Student: How does a binder grip a surface where greasy side chains lie among lysines and arginines? That is the problem on this target, the ribonuclease P protein component from Porphyromonas.

The target sequence is: MSKATFPKSQRLYLNSHKERVFSSRTGFVAYPFKVVYACGKEVDMLAPVELLVSVPKKRLKHAVDRNLVKRRTKEAYRLHKNELLAQAEKSFGLLVAFLYIGDGISSYSAIEQGVKKALRKLTEVCRSLERKEETE

The starting nanobody is: QVQLQESGGGLVQPGGSLRLSCAASGSIYRLSLNGWYRQTPGNQRELVATIEDDGDTNYADSLKGRFTISRENAENTVYLQMNSLKPEDTAIYYCKYIVFTEPFGSYDYWGQGTQVTVSS

In silico complex, binder last:
């Protein structure tokens, strides 16, 4: 099987899209991340889910360590995102930010478990939005 | 502001047990994370356990199921049950609480620490 990808369209980088997430009050914890998200309704979404991974200097002072956590997080996302993407296509889509809240460099296993929990909860968010849209 | 008070540390023989408590007071917010860390002289604090607002728990890989984190929401208290203690568990144990501000801010609160000493 070829490797899963994380193309630019699935990255949250447009300023107007980021501002939608940055003004959001909706989120949850999936250690080692805080997850903040916003509904993509009335947004020209680049993909069903747009993701930003943020690792603040407060958490890891060295850039090489921040980049390591970002890469581990993106790898875990790449491998586990497909159910969420499929569900988000059935609704308005999601704009998502993962904010690293770990102390020190989390192992890949810990990052992967947090990412999987985050994706499960985001998938349920998408299902909730779909149920409202399908009201009979 | 959040204030944290640890208790329950002390001297114990190998194989023994201790229960640590961390009582939180002050301005308590939802979407918080509570955790226990430990530190030996000359080393960085290391994660022991966390408990999330939905009750999910996480443990350091090196702990072989000997430690259990739990929370009593009615009293804003987090516990660490430590069983089958070994000399290498000797450390200062710190409670940590993270309060999230909108949208990406946070404040970390640490307790003063409680000494756990495992020695024959």
């Amino acid at each position: 099987m070829s490797k899963a990808t994380f193309p630019k369209s699935q990255r949250l980088y447009l300023n107007s899209h980021k501002e939608r997430v940055f003004s959001s009050r909706t989120g949850f914890v999936a250690y080692p991340f805080k997850v903040v998200y916003a509904c993509g309704k009335e947004v020209d979404m680049l993909a069903p889910v747009e993701l930003l991974v943020s690792v603040p200097k407060k958490r890891l002072k060295h850039a090489v360590d921040r980049n390591l956590v970002k890469r581990r997080t993106k790898e875990a996302y790449r491998l586990h995102k497909n159910e969420l993407l499929a569900q988000a296509e059935k609704s308005f889509g999601l704009l998502v930010a993962f904010l690293y809240i770990g102390d020190g460099i989390s192992s890949y296993s810990a990052i992967e478990q947090g990412v999987k929990k985050a994706l499960r909860k985001l998938t349920e968010v998408c299902r909730s939005l779909e149920r409202k849209e399908e009201t009979e | 502001q959040v204030q944290l008070q640890e208790s329950g540390g002390g001297l114990v023989q190998p194989g023994g047990s201790l229960r640590l408590s961390c009582a939180a007071s002050g301005s308590i917010y939802r979407l918080s994370l509570n955790g226990w860390y430990r530190q030996t002289p000359g080393n960085q604090r290391e994660l022991v356990a966390t408990i999330e607002d939905d009750g999910d728990t996480n443990y350091a890989d090196s702990l072989k199921g000997r430690f259990t984190i739990s929370r009593e929401n009615a009293e804003n208290t987090v516990y660490l049950q430590m069983n089958s203690l070994k000399p290498e568990d000797t450390a200062i144990y710190y409670c940590k609480y993270i309060v999230f501000t909108e949208p990406f801010g946070s404040y970390d609160y640490w307790g003063q620490g409680t000494q756990v000493t495992v020695s024959s």

Tutor: It has to cover the nonpolar groups while leaving the charges with partners or water. Every structure and effect on binding here is a computational prediction, not a measurement. Numbering runs sequentially along each chain, without an antibody scheme.

At the start, binder L33, L47, T50 and N58 surround target Y31. In CDR3, F100 rests against target V29, K34 and I101, and F104 against target F22, V36, A97 and L99. CDR2 acids pair with target K117 and K121, while binder Y37 and K96 hold target D103.

Student: Which way does affinity move with I98L and S106D in CDR3?

Tutor: It is predicted to stay put. Binder L98 sits more snugly against target R59 and I101, and D106 trades serine's side-chain hydrogen bonds to target K58 and R59 for salt bridges. However, binder F104 loses target V36 and A97, perhaps cancelling any gain. The starting design remains the current lead.

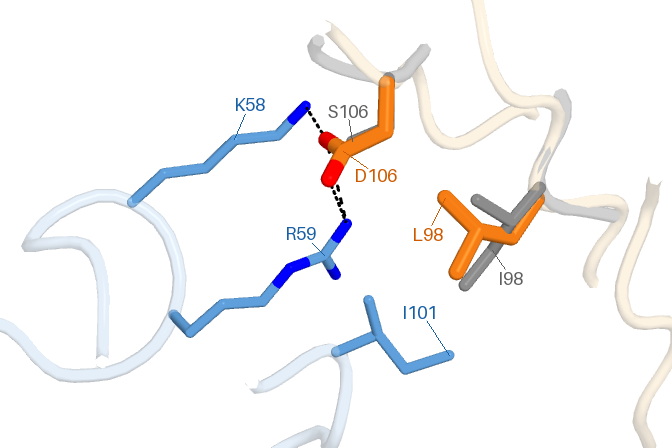
S106D and I98L beside target K58, R59 and I101, with old side chains gray, new ones orange and target residues blue. Only one of the repeated predictions is pictured each time, with dashes for its possible hydrogen bonds; the text follows the consensus of the predictions, so the two can differ.

Student: Is P103L in CDR3 favourable or unfavourable for binding?

Tutor: Unfavourable, by prediction. Proline lies against target F22, whereas leucine finds no lasting partner, and binder T50 loses target Y31. Proline's ring may hold the loop in a shape that fits.

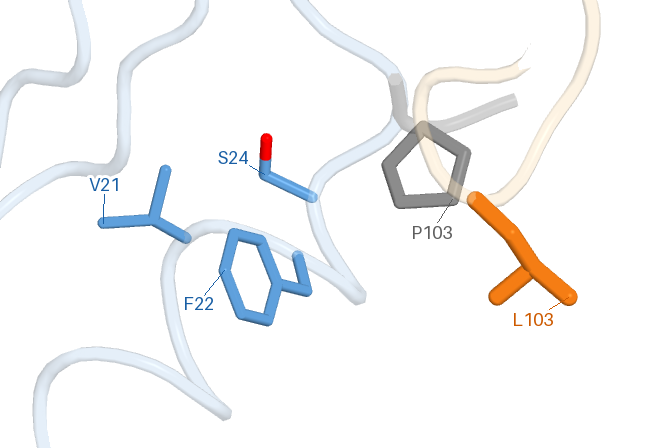
P103L with target V21, F22 and S24.

Student: What's the likely effect of D54W in CDR2?

Tutor: A loss in predicted binding. Aspartate forms salt bridges with target K117 and K121, while tryptophan settles against nothing. Binder D56 picks up target K121, but binder E52 loses its packing against target Y31. An acid seems better suited to this lysine-rich edge.

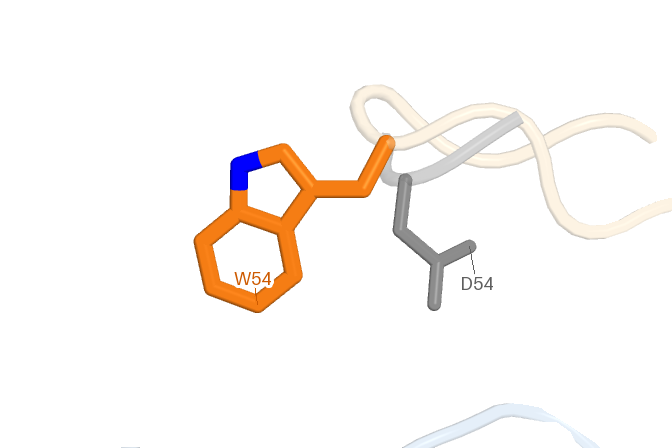
D54W, with the old binder laid onto the new pose and no target residue close enough to draw.

Student: Where does affinity go with Y107K in CDR3?

Tutor: Nowhere much, as modelled. Tyrosine and lysine both only graze target K58, so there is probably little to gain or lose.

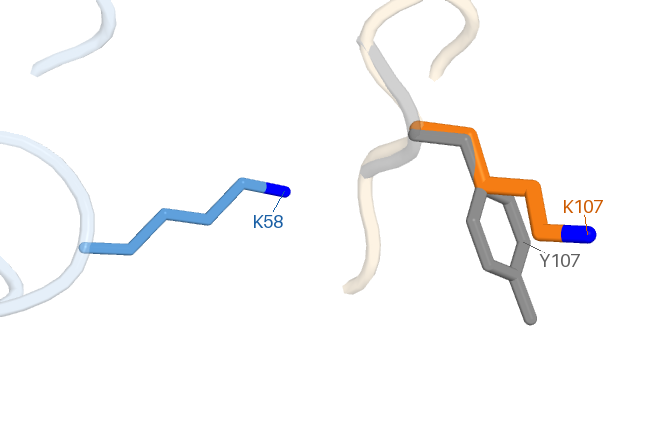
Y107K with target K58.

Student: Tell me whether L33V in CDR1 is favourable or unfavourable.

Tutor: Neither; the prediction looks neutral. Valine keeps leucine's contact with target Y31 and adds target V29, which binder L31 also reaches. Binder L47 loses target Y31, though, so the packing seems merely redistributed. The current lead stands.

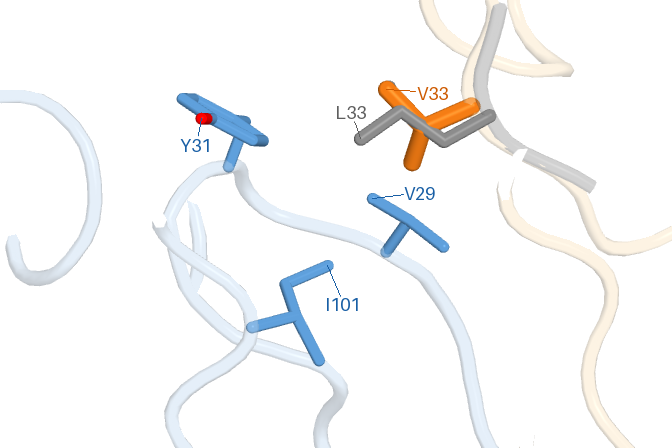
L33V with target V29, Y31 and I101.

Student: What should I expect from Y29G in CDR1 with F104L in CDR3?

Tutor: A predicted gain in binding, and this design becomes the current lead. Binder L104 keeps target F22, V36 and L99, though not A97. Binder position 29 has no stable contact either way, but nearby L31 now meets target F28. Leucine may fit the patch better, or glycine may let CDR1 adjust; the pair can't be separated.

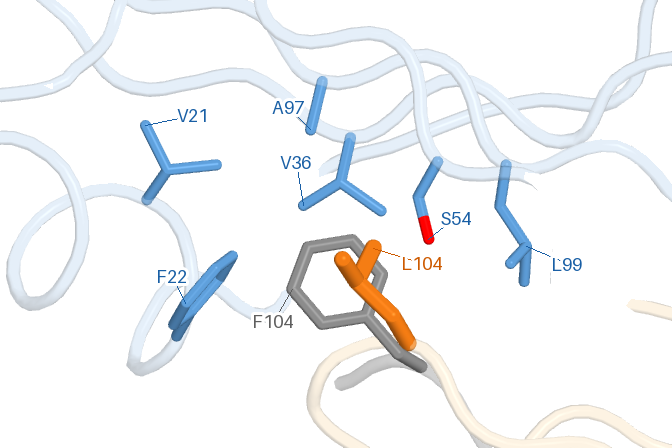
F104L with target F22, V36, A97 and L99.

Student: Which direction does affinity take with R30L in CDR1 and L104I in CDR3?

Tutor: Downward, in the prediction. Binder R30 brushes target R25, and leucine gives that up. Binder I104 keeps target F22 and L99 but loses V36, possibly because it branches closer to the backbone. Binder L31 also leaves target F28, and a new salt bridge from binder E102 to target R25 apparently can't compensate.

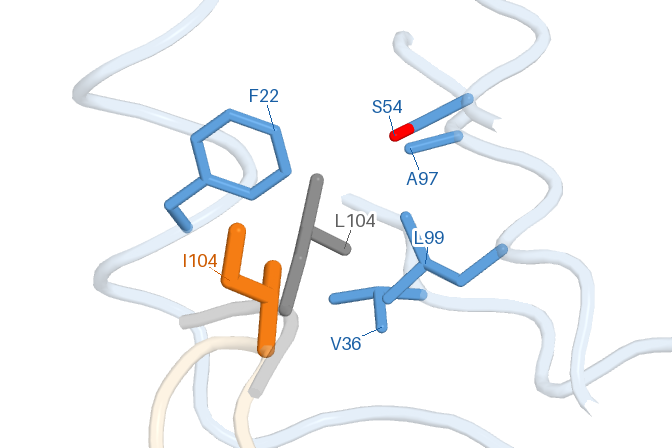
L104I with target F22, V36 and L99.

Student: Are L31I and S32N in CDR1, with E52N in CDR2, favourable or unfavourable?

Tutor: Favourable, as computed, and all three carry forward. Binder I31 loses leucine's contacts with target G27 and F28, and position 32 still just skims target V29. E52N gives up a salt bridge to target K117 and a hydrogen bond to the backbone of target Y31, bonding instead to the backbone of target V29.

Binder D54 also loses target K117, but the binder's T57 backbone now bonds to it. Binder D56 pairs with target K121, and binder Y37 bonds to target Y31. The benefit may come from this rearranged polar network.

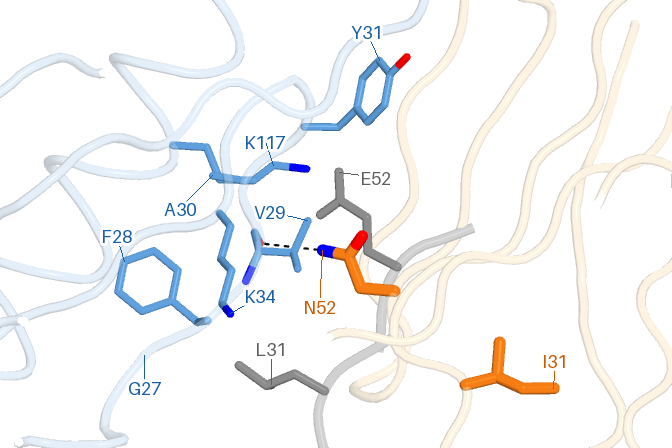
E52N and L31I with target G27, F28, V29, Y31 and K117.

Student: What's the likely effect of L104F, S106T and Y107E, all in CDR3?

Tutor: A loss in predicted binding. Binder F104 adds target A97 to F22 and L99, T106 preserves serine's hydrogen bonds to target K58 and R59, and position 107 still hardly reaches target K58. These contacts don't explain the decline.

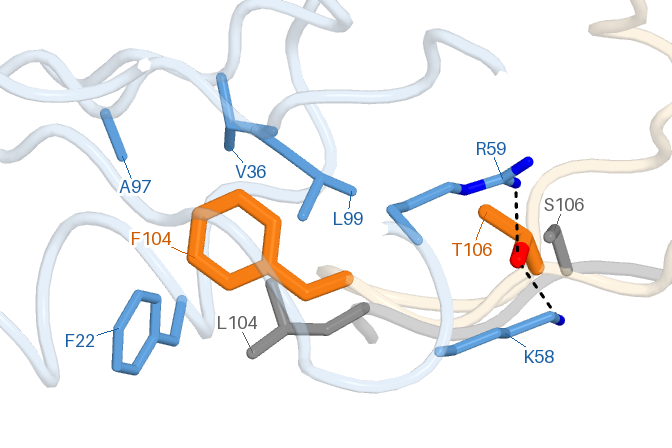
S106T and L104F with target F22, K58, R59, A97 and L99.

Student: How does affinity move with I98M, P103T and L104P in CDR3?

Tutor: Downward, as modelled. Binder M98 makes fuller contact with target I101, but T103 loses proline's light touch on target F22, and P104 only skims target F22 and L99, where leucine sits firmly. Poorer coverage of that nonpolar patch is a plausible cause.

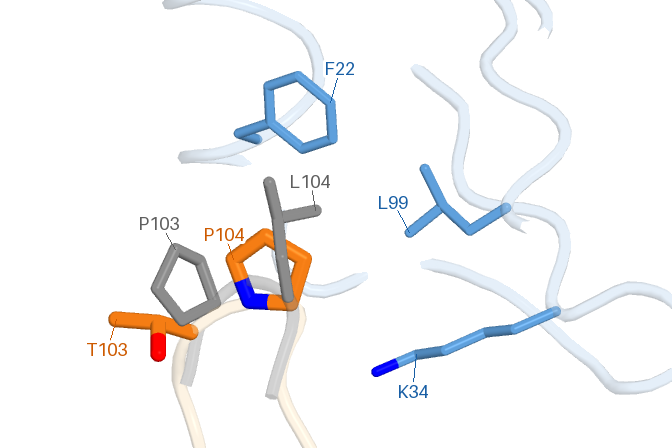
L104P and P103T with target F22, K34 and L99.

Student: Is N58G in CDR2, with E102L and L104R in CDR3, favourable or unfavourable?

Tutor: Strongly unfavourable, by prediction. Binder G58 has no side chain to lay against target Y31, while L102 touches target R25 as glutamate does. Binder R104 keeps target F22 but loses L99, and brings a positive charge to a greasy patch on a basic protein. Both that and the lost tyrosine contact could contribute.

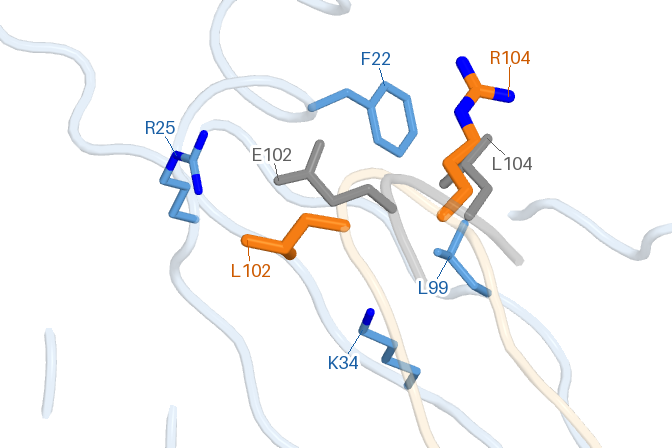
L104R and E102L with target F22, R25, K34 and L99.

Student: What is likely with L33R in CDR1, plus Y107F and D108N in CDR3?

Tutor: A large loss in predicted binding. No reliable pose emerges, so only the old contacts can guide us. Binder L33 lies against target Y31, D108 pairs with target K58 and R59, and binder Y107 is peripheral. Adding a positive charge while removing an acid probably suits this basic surface poorly.

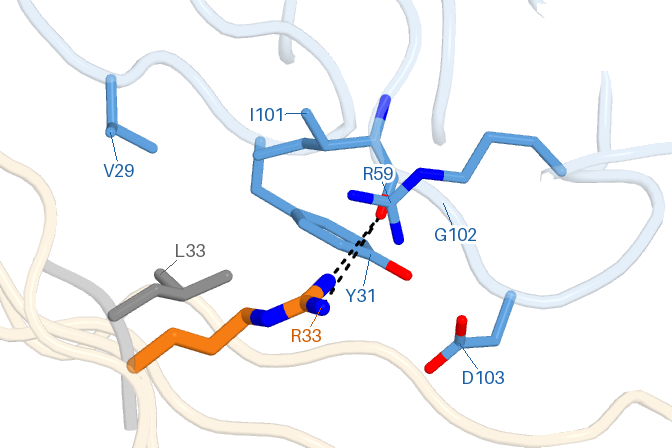
L33R with target V29, Y31, R59 and I101.

Student: Which way does affinity go with T50L and D54G in CDR2 and Y107D in CDR3?

Tutor: Downward, as computed. Binder L50 still meets target Y31, G54 forfeits the salt bridge to target K121, and D107 gains one to target K58. The pose shifts, and hydrogen bonds from binder Y37, T57 and S106 to target Y31, K117 and K58, respectively, are lost. The new charge pair seemingly can't repay those losses.

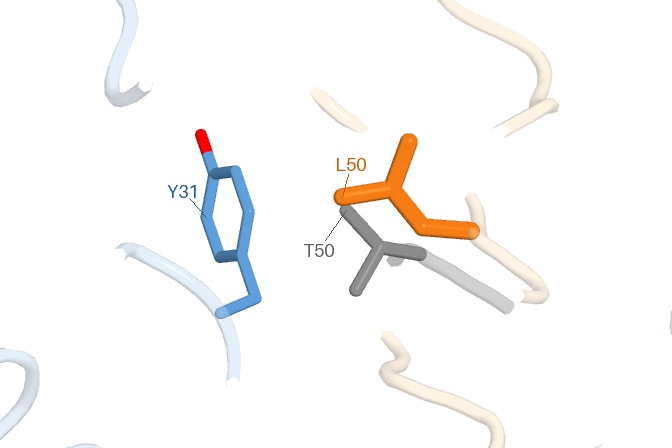
T50L with target Y31.

Student: Would L33R in CDR1, with I98V and F100D in CDR3, be favourable or unfavourable?

Tutor: Very unfavourable in the prediction, and the binder cannot be placed with any certainty. In the current lead, binder L33 covers target Y31, binder F100 covers target V29, K34 and I101, and binder I98 makes only faint contact. Putting charges at two nonpolar contact points probably costs too much lost hydration, though no single substitution can be blamed.

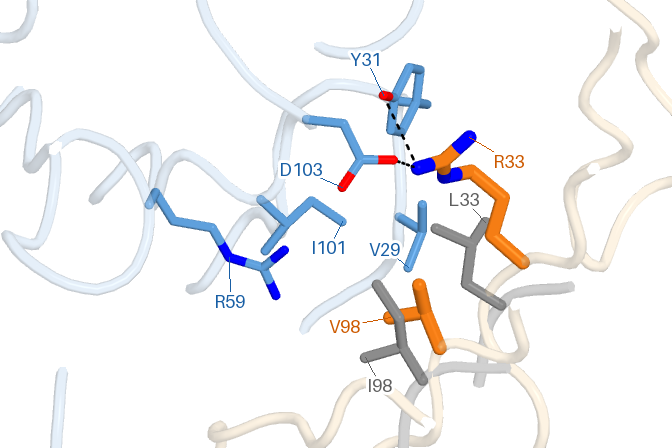
L33R and I98V with target V29, Y31, R59 and I101.

Student: What's the probable effect of N52K in CDR2, with I98W and L104I in CDR3?

Tutor: Much weaker binding is expected. Binder K52 loses asparagine's bond to the target V29 backbone and sits near target K121, where repulsion is plausible. Binder W98 reaches target Y31 and the I101 backbone, perhaps displacing binder L33, which loses that tyrosine. Binder I104 retains target F22 and L99. Binder D56 and T57 also release the target lysines.

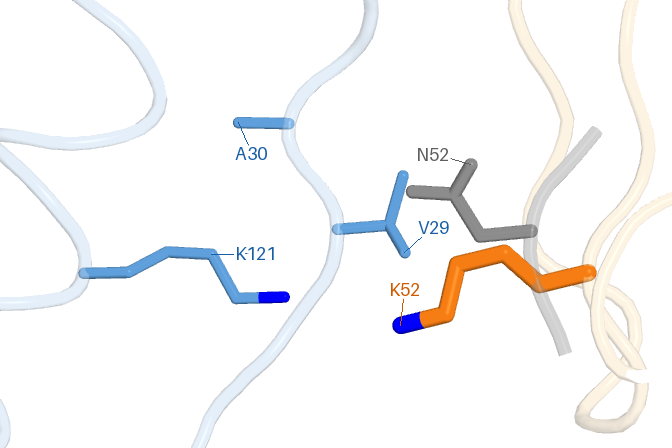
N52K with target V29, A30 and K121.

Student: Where does affinity move with D56P in CDR2 and L104F in CDR3?

Tutor: Downward, by prediction. Proline removes the salt bridge to target K121, and neighbouring binder T57 loses its backbone bond to target K117, perhaps because the ring constrains the loop. Binder F104 again adds target A97 without the design improving.

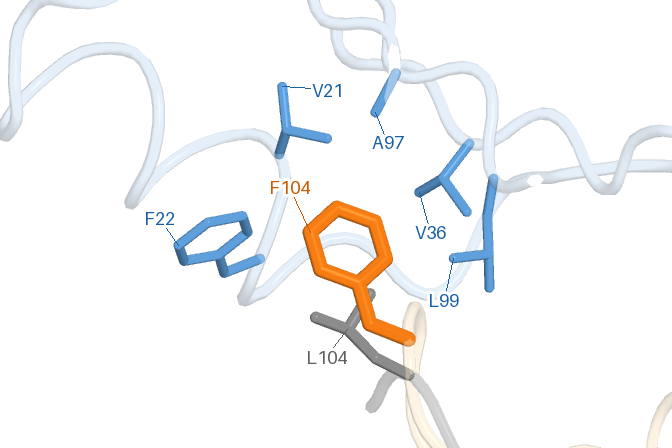
L104F with target F22, V36, A97 and L99.

Student: Are I98V, T101P and G105E in CDR3 favourable or unfavourable?

Tutor: Favourable, as modelled, making this design the current lead. Binder V98 still grazes target R59 but no longer I101, binder P101 drops threonine's faint contact with target K34, and E105 just reaches target L99. The larger change is at binder P103, which now nestles against target S23, S24 and V36. A reshaped loop may outweigh the losses between binder Y37, D56 and L104 and target Y31, K121 and L99, respectively.

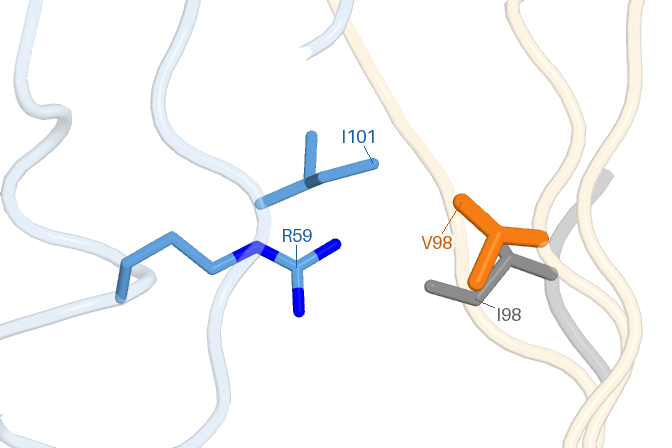
I98V with target R59 and I101.

Student: What's the likely effect of N34T in CDR1?

Tutor: A gain in predicted binding, so it joins the current lead. Neither asparagine nor threonine holds a lasting contact with the target, but adjacent binder L33 now reaches target I101. The effect is probably indirect, with threonine helping to position its neighbour.

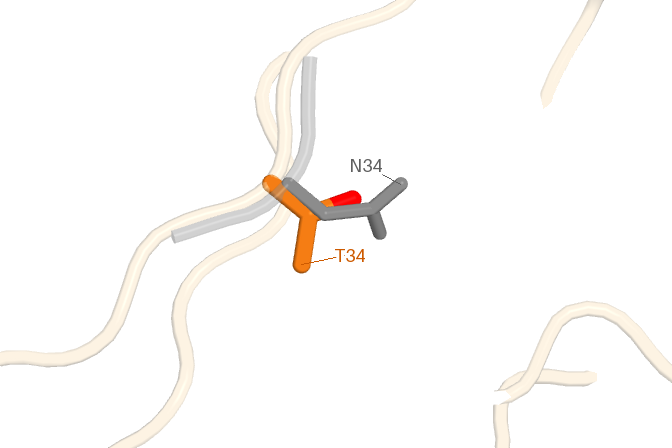
N34T, with no target residue close enough to draw.

Student: Which design is best overall?

Tutor: That one, carrying Y29G, L31I, S32N, N34T, E52N, I98V, T101P, F104L and G105E. It is predicted to bind far better than the start, with a confidently modelled interface.

Its sequence is: QVQLQESGGGLVQPGGSLRLSCAASGSIGRINLTGWYRQTPGNQRELVATINDDGDTNYADSLKGRFTISRENAENTVYLQMNSLKPEDTAIYYCKYVVFPEPLESYDYWGQGTQVTVSS

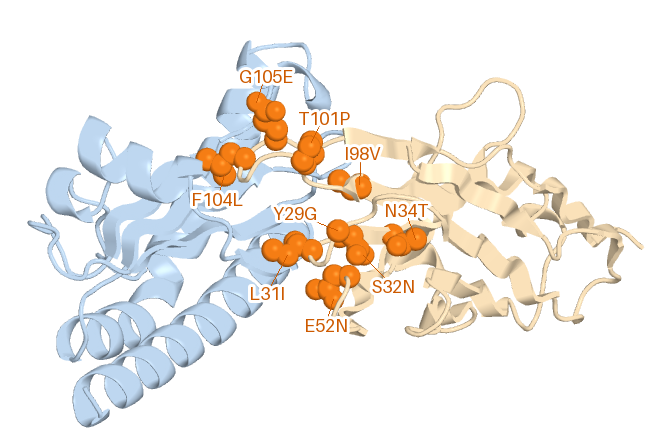
The whole final complex, with the target pale blue, the binder pale orange and side chains that differ from the start as orange spheres.

Student: So what does this target want from a binder?

Tutor: The predictions favour a nonpolar centre with polar and acidic partners around it. An aliphatic side chain at binder position 33 and the ring of F100 cover target V29, Y31 and I101, with binder L47, T50 and N58 also surrounding that tyrosine. Proline at binder position 103 and leucine at 104 suit the patch around target F22 and V36.

Around these, the favoured design bonds binder N52 to the target V29 backbone, the binder T57 backbone to target K117, and binder S106 to target K58 and R59. Binder acids D54 and D108 meet target K121 and R59, while binder Y37 and K96 hold target D103.

The predictions argue against replacing binder P103 or removing the acid at position 54. They also discourage charges at binder positions 33, 100 and 104, and lysine at 52, although each of those appears only alongside other substitutions.